# Design review: an antibody Fv against a Prevotella SRPBCC protein

The target is an SRPBCC family protein from an unclassified Prevotella, and the sequence used may be a single domain of it. The binder is a 227-residue antibody Fv with a heavy chain (HC) and a light chain (LC), each numbered sequentially. All structures and binding outcomes here were predicted by computation, and none was measured in an assay.

Target sequence: MARYKGNTVAIARPIETVYDRVSDLSGYQQYVDRLPDDIKAKIGDVVFEPDAIYIGTPMGKVALKMTEKNRPADVKFEAQGSPVPLSVKLQLEAPEAEKTLLTPVVEVEVPGMMLPFVGPKMQSAADQLSTLIGNLFGGALS

Starting design: VH: EVQLQQSGAELVRPGASVKLSCTASGFTSKIDFSHWVKQRPEQGLEWIGRIDLDDGDTRYAPKFQDKATITADTSSNTAYLQLSSLTSEDTAVYYCTRLIIIGFVLEIYWGQGTTLTVSS VL: DIQMTQTTSSLSASLGDRVTISCRASQDIESSVNWYQQKPDGTVKLLIYYSDKLSSGVPSRFSGSGSGTDYSLTISNLEQEDIATYFCQQMKEEPWTFGGGTKVEIK

In silico complex, binder last:
């Protein structure tokens, strides 16, 4: 299992507020529709449901279903329809009452000889997810 | 299916440089790499290096670090191998390959090879 | 660097024979091995990747096996078009290295 951490996002909100927003995706389609065009291009073809994200990838369409919630510390999404185990976990920490640090973590299980080719794309995806999350909170402390 | 067409045979003198080309017909993927391989009868097959066709990142075998330069032109779907300061040791058949991963399935395509002869 | 050894440089077999070609790595390569066929005219194609995965369009008479340092390619029913040189290649770590090749001929 290879692990790729995205950039940590600093959000000027209480951890429970951040957690509740990232663990219920109701209304996220409207947020994505309002993002700047350059950010939308980085996200690609994405569809949101309250507990799932559908993403077009180079490997086909993948559904990320929310499978674990450990409020307020983390929420985990697992890929459906992927030929290999693939997951995304959002890890939250509160260094201060009005500050949350959120770190996306992508995990994938592929043959070792594929890692040099797959890994950089997974790292890029993790960093792009950090950017998306920062923009969803308005970037006030990003 | 991807097909690779390499440039024609080259006869060059010692000390010169040469640039070999490899043009692919077919689709692209986010995981798509062009590799170059040298073949001589007594030394067999040697991996020279590769370029990531998504971002242009290159890697070389240490033996070829100061000999080879790999570039690509994505608009023409063509990869290049430049060899500098040619010696008789560079006389070989050079193959290009494309390594592509789609849906976690690995595919590797080979060109027909280009014969390089370095002779005074 | 990881060294790949094919101790048999050439072999002769009859049509219909089962042929096995061996490849040994100087260290554990965790099944990160490919097998290639080079025809006499110089054309090369991938037969097997990741030790035992059959590449698209390759006849099922070809198979791969092995683990750790020892790997093999098997042709279950040798045919005329299988006259070629067969190479293993490791992809565990750069530089990717090839075995010396095993030439297969028909008796």
């Amino acid at each position: 299992m290879a692990r790729y951490k995205g950039n940590t996002v600093a959000i000027a909100r209480p951890i429970e507020t951040v957690y509740d927003r990232v663990s219920d995706l109701s209304g996220y389609q409207q947020y994505v529709d309002r993002l700047p065009d350059d950010i939308k291009a980085k996200i690609g073809d994405v569809v949101f449901e309250p507990d799932a994200i559908y993403i077009g990838t180079p490997m086909g369409k993948v559904a990320l279903k929310m499978t674990e919630k450990n409020r307020p510390a983390d929420v985990k999404f697992e890929a459906q329809g992927s030929p290999v185990p693939l997951s995304v976990k959002l890890q939250l920490e509160a260094p201060e009452a009005e500050k949350t640090l959120l770190t996306p973590v992508v995990e994938v299980e592929v043959p070792g000889m594929m890692l040099p080719f797959v890994g950089p794309k997974m790292q890029s995806a993790a960093d792009q997810l950090s950017t998306l999350i920062g923009n969803l909170f308005g970037g006030a402390l990003s | 299916e991807v097909q690779l067409q390499q440039s024609g045979a080259e006869l060059v003198r010692p000390g010169a440089s040469v640039k070999l080309s490899c043009t692919a017909s077919g689709f692209t993927s986010k995981i798509d790499f062009s590799h170059w391989v040298k073949q001589r009868p007594e030394q067999g097959l040697e991996w020279i290096g590769r370029i990531d066709l998504d971002d242009g990142d290159t890697r070389y075998a240490p033996k070829f670090q100061d000999k080879a330069t790999i570039t690509a032109d994505t608009s023409s779907n063509t990869a290049y191998l430049q060899l500098s300061s040619l010696t008789s040791e560079d006389t070989a058949v050079y193959y290009c390959t494309r390594l592509i991963i789609i849906g976690f399935v690995l595919e590797i395509y080979w060109g027909q090879g280009t014969t390089l002869t370095v002779s005074s | 660097d990881i060294q790949m050894t094919q101790t048999t440089s050439s072999l002769s077999a009859s049509l219909g024979d089962r042929v096995t070609i061996s490849c040994r790595a100087s260290q554990d390569i965790e099944s990160s091995v490919n097998w290639y066929q080079q025809k006499p005219d110089g054309t090369v194609k991938l037969l097997i990747y990741y030790s035992d995965k059959l590449s698209s369009g390759v006849p099922s008479r070809f198979s791969g096996s092995g683990s750790g340092t020892d790997y093999s390619l098997t042709i279950s029913n040798l045919e005329q078009e299988d006259i070629a040189t067969y190479f293993c290649q490791q992809m565990k770590e750069e530089p990717w290295t090839f075995g010396g090749g095993t030439k297969v001929e028909i008796k």

The site on the target was largely nonpolar. It comprised helical residues Met113, Met114, Pro116, Phe117, Val118, Pro120 and Lys121, strand residue Val108, and loop residues Met59, Pro83, Val84, Val110 and Pro111. Each candidate was made from, and compared with, the best design up to that point, called the working design.

## HC L99G

HC Leu99, in CDR-H3, packed against target Phe117. With glycine in its place, the candidate was probably a much worse binder, and it was set aside. No reliable bound pose emerged. Glycine removes the side chain and loosens the backbone, so the likely cost was lost nonpolar support for the Phe117 ring.

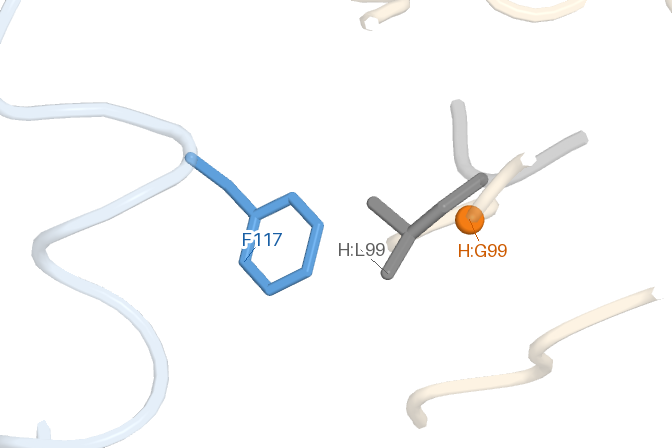
HC L99G beside target Phe117, with the old side chain in gray, the new one in orange and the target in blue. In every panel, a dashed line is a polar contact in that particular model; the text goes by what most predictions agree on, which may be fewer bonds.

## HC F33N

HC Phe33, in CDR-H1, also lay against target Phe117. Predicted affinity was essentially unaltered by F33N, and the starting design stayed in place. Asn33 still touched Phe117, and HC Arg50 now reached it too. The smaller residue may have given arginine access to the ring, offsetting the lost aromatic surface.

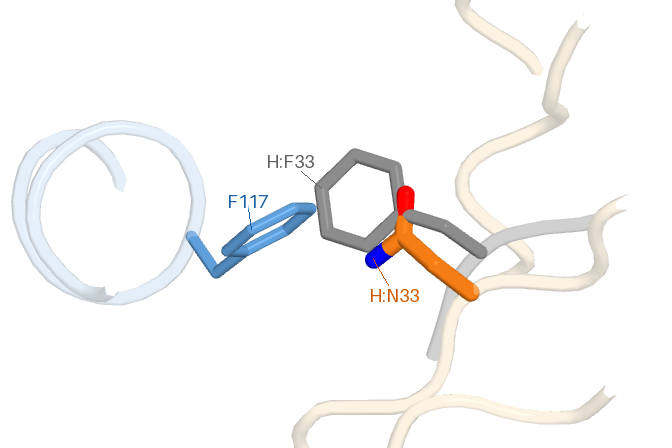
HC F33N next to target Phe117.

## LC S32V

LC Ser32, in CDR-L1, contacted target Met113. Changing it to valine moved predicted binding downward, and the mutation was not kept. The complex could not be placed with confidence. Although valine suits methionine chemically, its branched side chain may have been too bulky here, or the serine hydroxyl may have mattered.

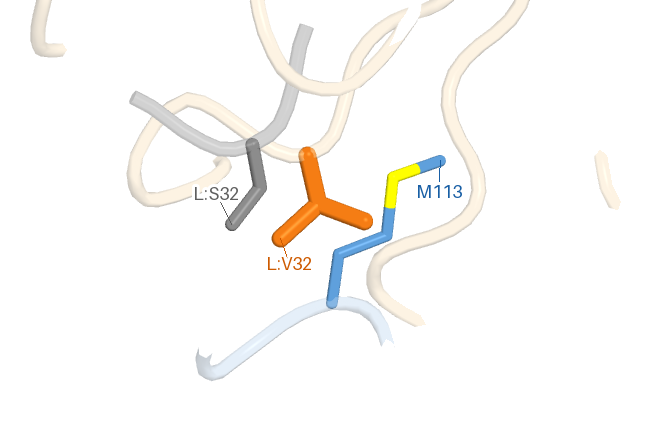
LC S32V next to target Met113.

## LC W96Y

LC Trp96, in CDR-L3, rested on target Phe117. With tyrosine there, the modelled association was favored over that of the starting design, and this candidate became the working design. Tyr96 kept the Phe117 contact, while LC framework residue Tyr49 lost its contact with target Met113. A smaller aromatic ring may have fitted better, though the contacts alone did not explain the gain.

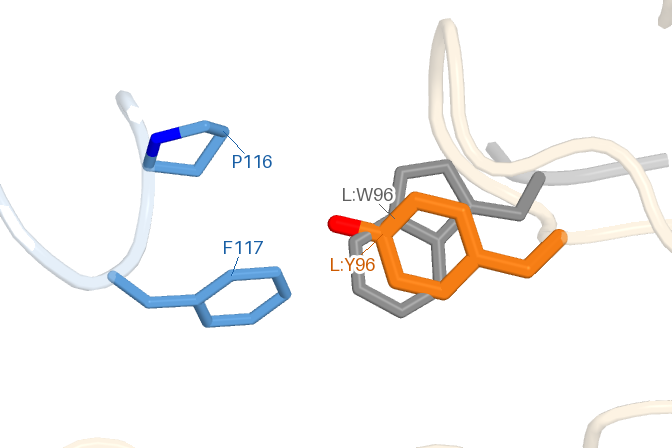
LC W96Y with target Pro116 and Phe117.

## HC F33N with LC Tyr96 in place

HC Phe33, still against target Phe117, was again changed to asparagine, now alongside LC Tyr96. The mutation seemed to help predicted binding, and the working design became HC F33N/LC W96Y. As before, Asn33 touched Phe117 and HC Arg50 joined it, while HC Ile101 lost a contact with target Val118. Since the same mutation had been neutral with Trp96, the two positions probably influenced each other through their shared neighbor, Phe117.

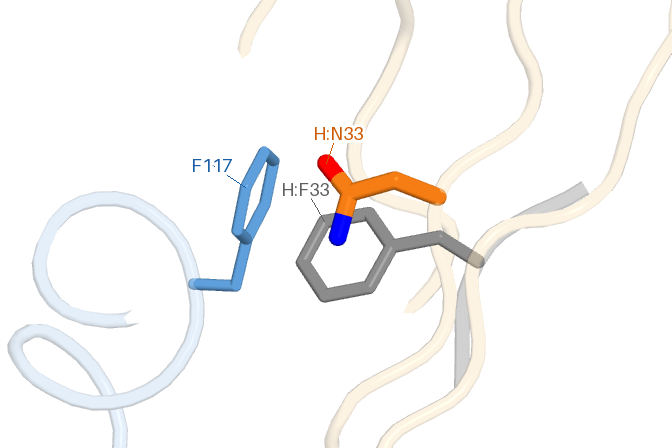
HC F33N in the LC Tyr96 background, with target Phe117.

## HC L106R

HC Leu106, in CDR-H3, packed against target Met114 in the working design. With L106R, predicted binding weakened sharply, so leucine stayed. The model offered no dependable pose. Arginine probably brought a long, charged group to a methionine surface that could not compensate for burying it.

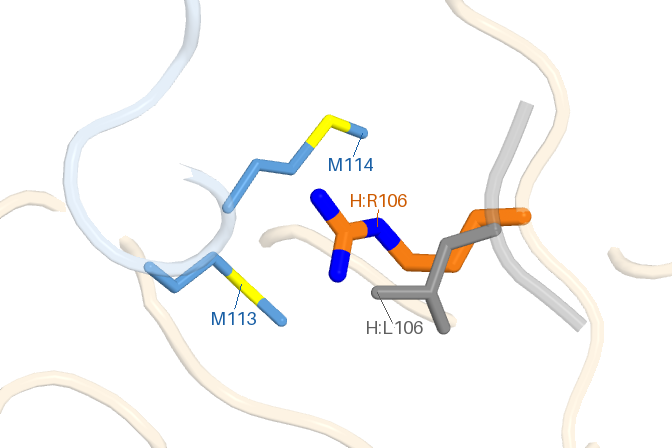
HC L106R laid onto the working design's pose, with target Met113 and Met114.

## HC I101R

HC Ile101, also in CDR-H3, touched target Met114 and Phe117. The arginine candidate was predicted to be a far poorer binder and was dropped. Its position on the target was unresolved. Isoleucine had bridged these hydrophobic side chains compactly, a role that a flexible, charged residue would probably fill badly.

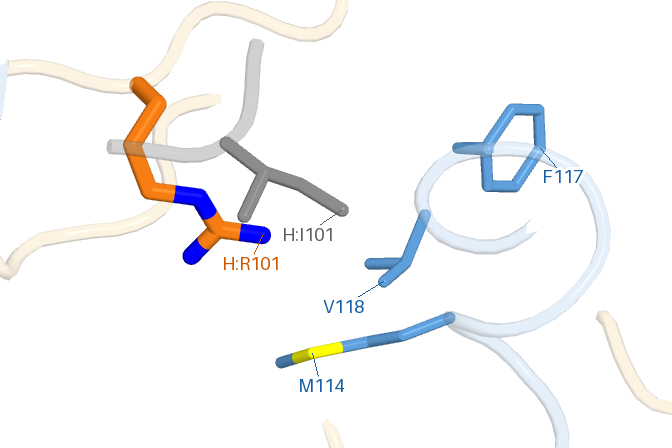
HC I101R laid onto the working design's pose, with target Met114, Phe117 and Val118.

## LC Y96P

LC Tyr96 provided CDR-L3's aromatic contact with target Phe117. Computed affinity was severely compromised by Y96P, and tyrosine was retained. No credible complex was found. Tryptophan and tyrosine had both offered an aromatic face, which proline lacks. Following the existing LC Pro95, another proline may also have distorted the loop.

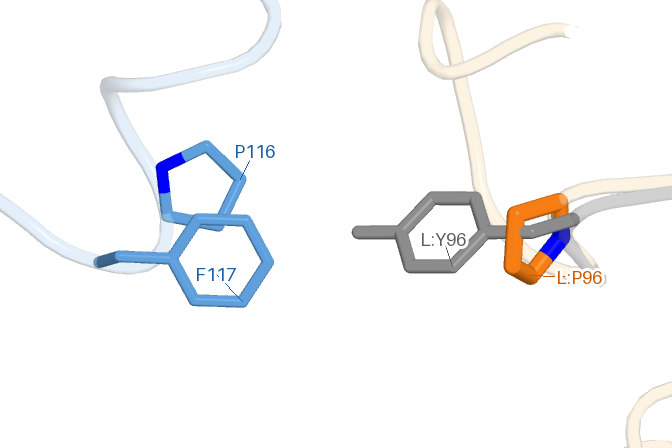
LC Y96P laid onto the working design's pose, with target Pro116 and Phe117.

## HC L99D

HC Leu99, still packed on target Phe117, was changed to aspartate. Predicted binding went steeply downward, and the working design was unchanged. Again there was no trustworthy pose. Aspartate is roughly leucine's shape but charged, so together with the glycine result this suggested a need for hydrophobic bulk.

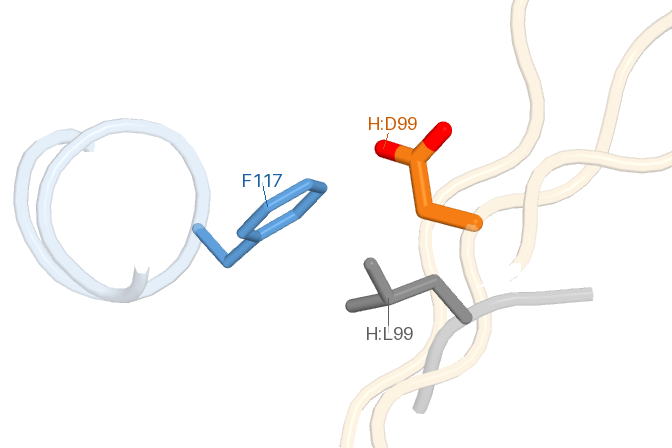
HC L99D next to target Phe117.

## HC D52G

HC Asp52, in CDR-H2, formed a salt bridge with target Lys121. For the glycine candidate, the modelled association was strongly disfavored, so aspartate stayed. The binding geometry was left uncertain. Losing the charge pair was the likely cause, even with HC Asp54 still present, although glycine may also have loosened the loop.

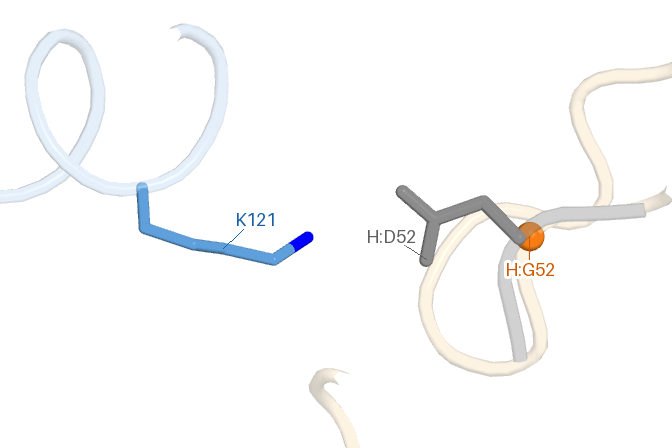
HC D52G laid onto the working design's pose, with target Lys121.

## HC G103V

HC Gly103, in CDR-H3, only grazed target Met59 and Pro83. The change to valine seemed to hurt predicted binding and was not carried forward. Val103 did pack against both residues, but the pose shifted. The added bulk may have displaced the binder, or the loop may have needed a backbone shape that glycine allows. Closer local packing did not mean a better design.

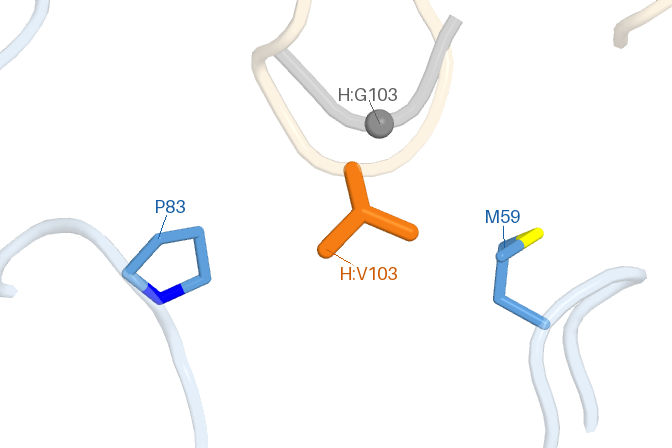
HC G103V with target Met59 and Pro83.

## HC F104L

HC Phe104, in CDR-H3, covered target Pro83, Val84, Val108 and Val110. With F104L, predicted binding held about steady, and the working design kept phenylalanine. Leu104 retained Val84 and Val110 but no longer reached Pro83 or Val108. This aliphatic patch apparently accepted a smaller hydrophobic residue without an aromatic ring.

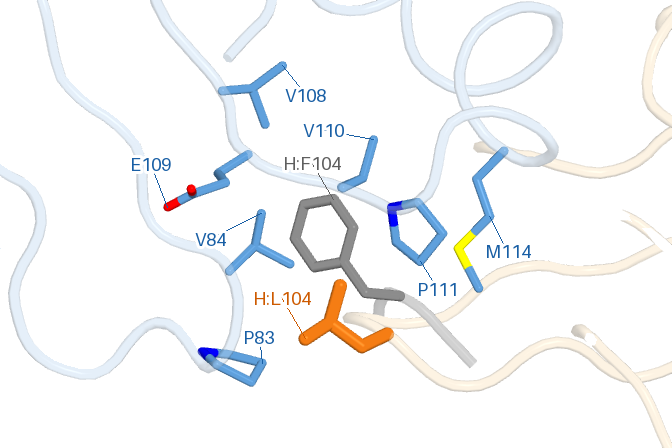
HC F104L with target Pro83, Val84, Val108, Glu109, Val110, Pro111 and Met114.

## HC N33I

HC Asn33 sat against target Phe117. Isoleucine there gave what was probably a worse binder, and asparagine remained. Ile33 still touched Phe117 and HC Ile102 gained target Met59, but HC His35 and Arg50 both lost Phe117. Arg50 had also missed that ring when position 33 was phenylalanine, suggesting that asparagine's value lay in letting its neighbors reach the target.

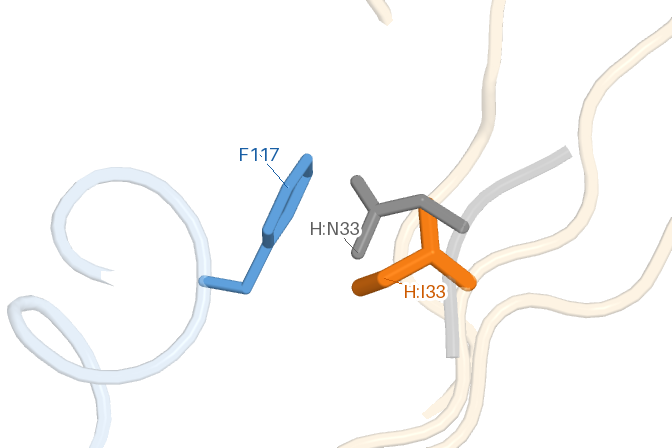
HC N33I next to target Phe117.

## LC Y50S

LC Tyr50, in CDR-L2, lay against target Pro111 and Met113. Predicted affinity was reduced by Y50S, so tyrosine was kept. Ser50 still touched both residues, and LC Lys53 gained Pro111. A small hydroxyl side chain probably could not replace the broad ring face that suits proline and methionine.

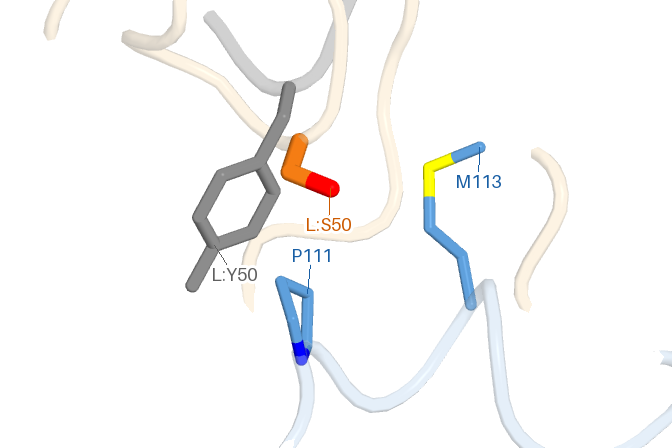
LC Y50S with target Pro111 and Met113.

## The final design

The best design overall was HC F33N/LC W96Y. It was predicted to bind far better than the starting design, with moderate confidence in its modelled interface.

Final design: VH: EVQLQQSGAELVRPGASVKLSCTASGFTSKIDNSHWVKQRPEQGLEWIGRIDLDDGDTRYAPKFQDKATITADTSSNTAYLQLSSLTSEDTAVYYCTRLIIIGFVLEIYWGQGTTLTVSS VL: DIQMTQTTSSLSASLGDRVTISCRASQDIESSVNWYQQKPDGTVKLLIYYSDKLSSGVPSRFSGSGSGTDYSLTISNLEQEDIATYFCQQMKEEPYTFGGGTKVEIK

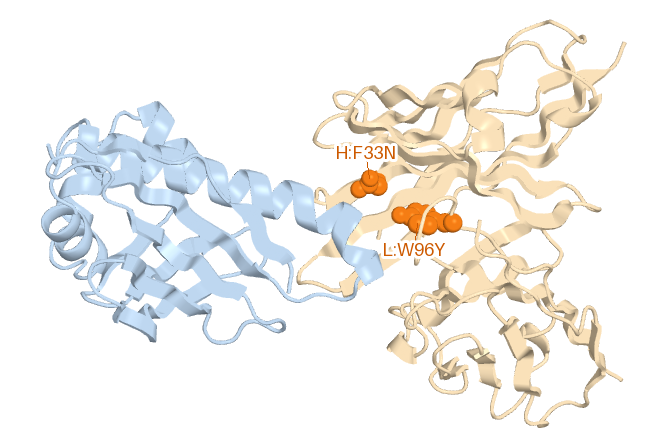
The final complex, with the target in pale blue, the binder in pale orange, and the HC F33N and LC W96Y side chains as orange spheres.

## What this target wants from a binder

The predictions favored a close-fitting enclosure around target Phe117: hydrophobic HC Leu99 and Ile101, aromatic LC Tyr96, and small, polar HC Asn33, which paid off once Tyr96 was present. HC Ile31, His35 and Arg50 and LC Met91 completed that enclosure but were never varied.

Elsewhere, the models favored HC Asp52 pairing with target Lys121 alongside the untested HC Asp54, and nonpolar HC Leu106 against target Met114. Target Met113 was best served by a small residue at LC Ser32 and a ring at LC Tyr50, which also covered Pro111. HC position 104 accepted either phenylalanine or leucine against the target's valines.

The predictions disfavored charge at HC 99, 101 and 106, glycine at HC 52 and 99, proline at LC 96 and serine at LC 50. They also disfavored branched hydrophobic residues at HC 33, HC 103 and LC 32, even though each faced nonpolar target surface.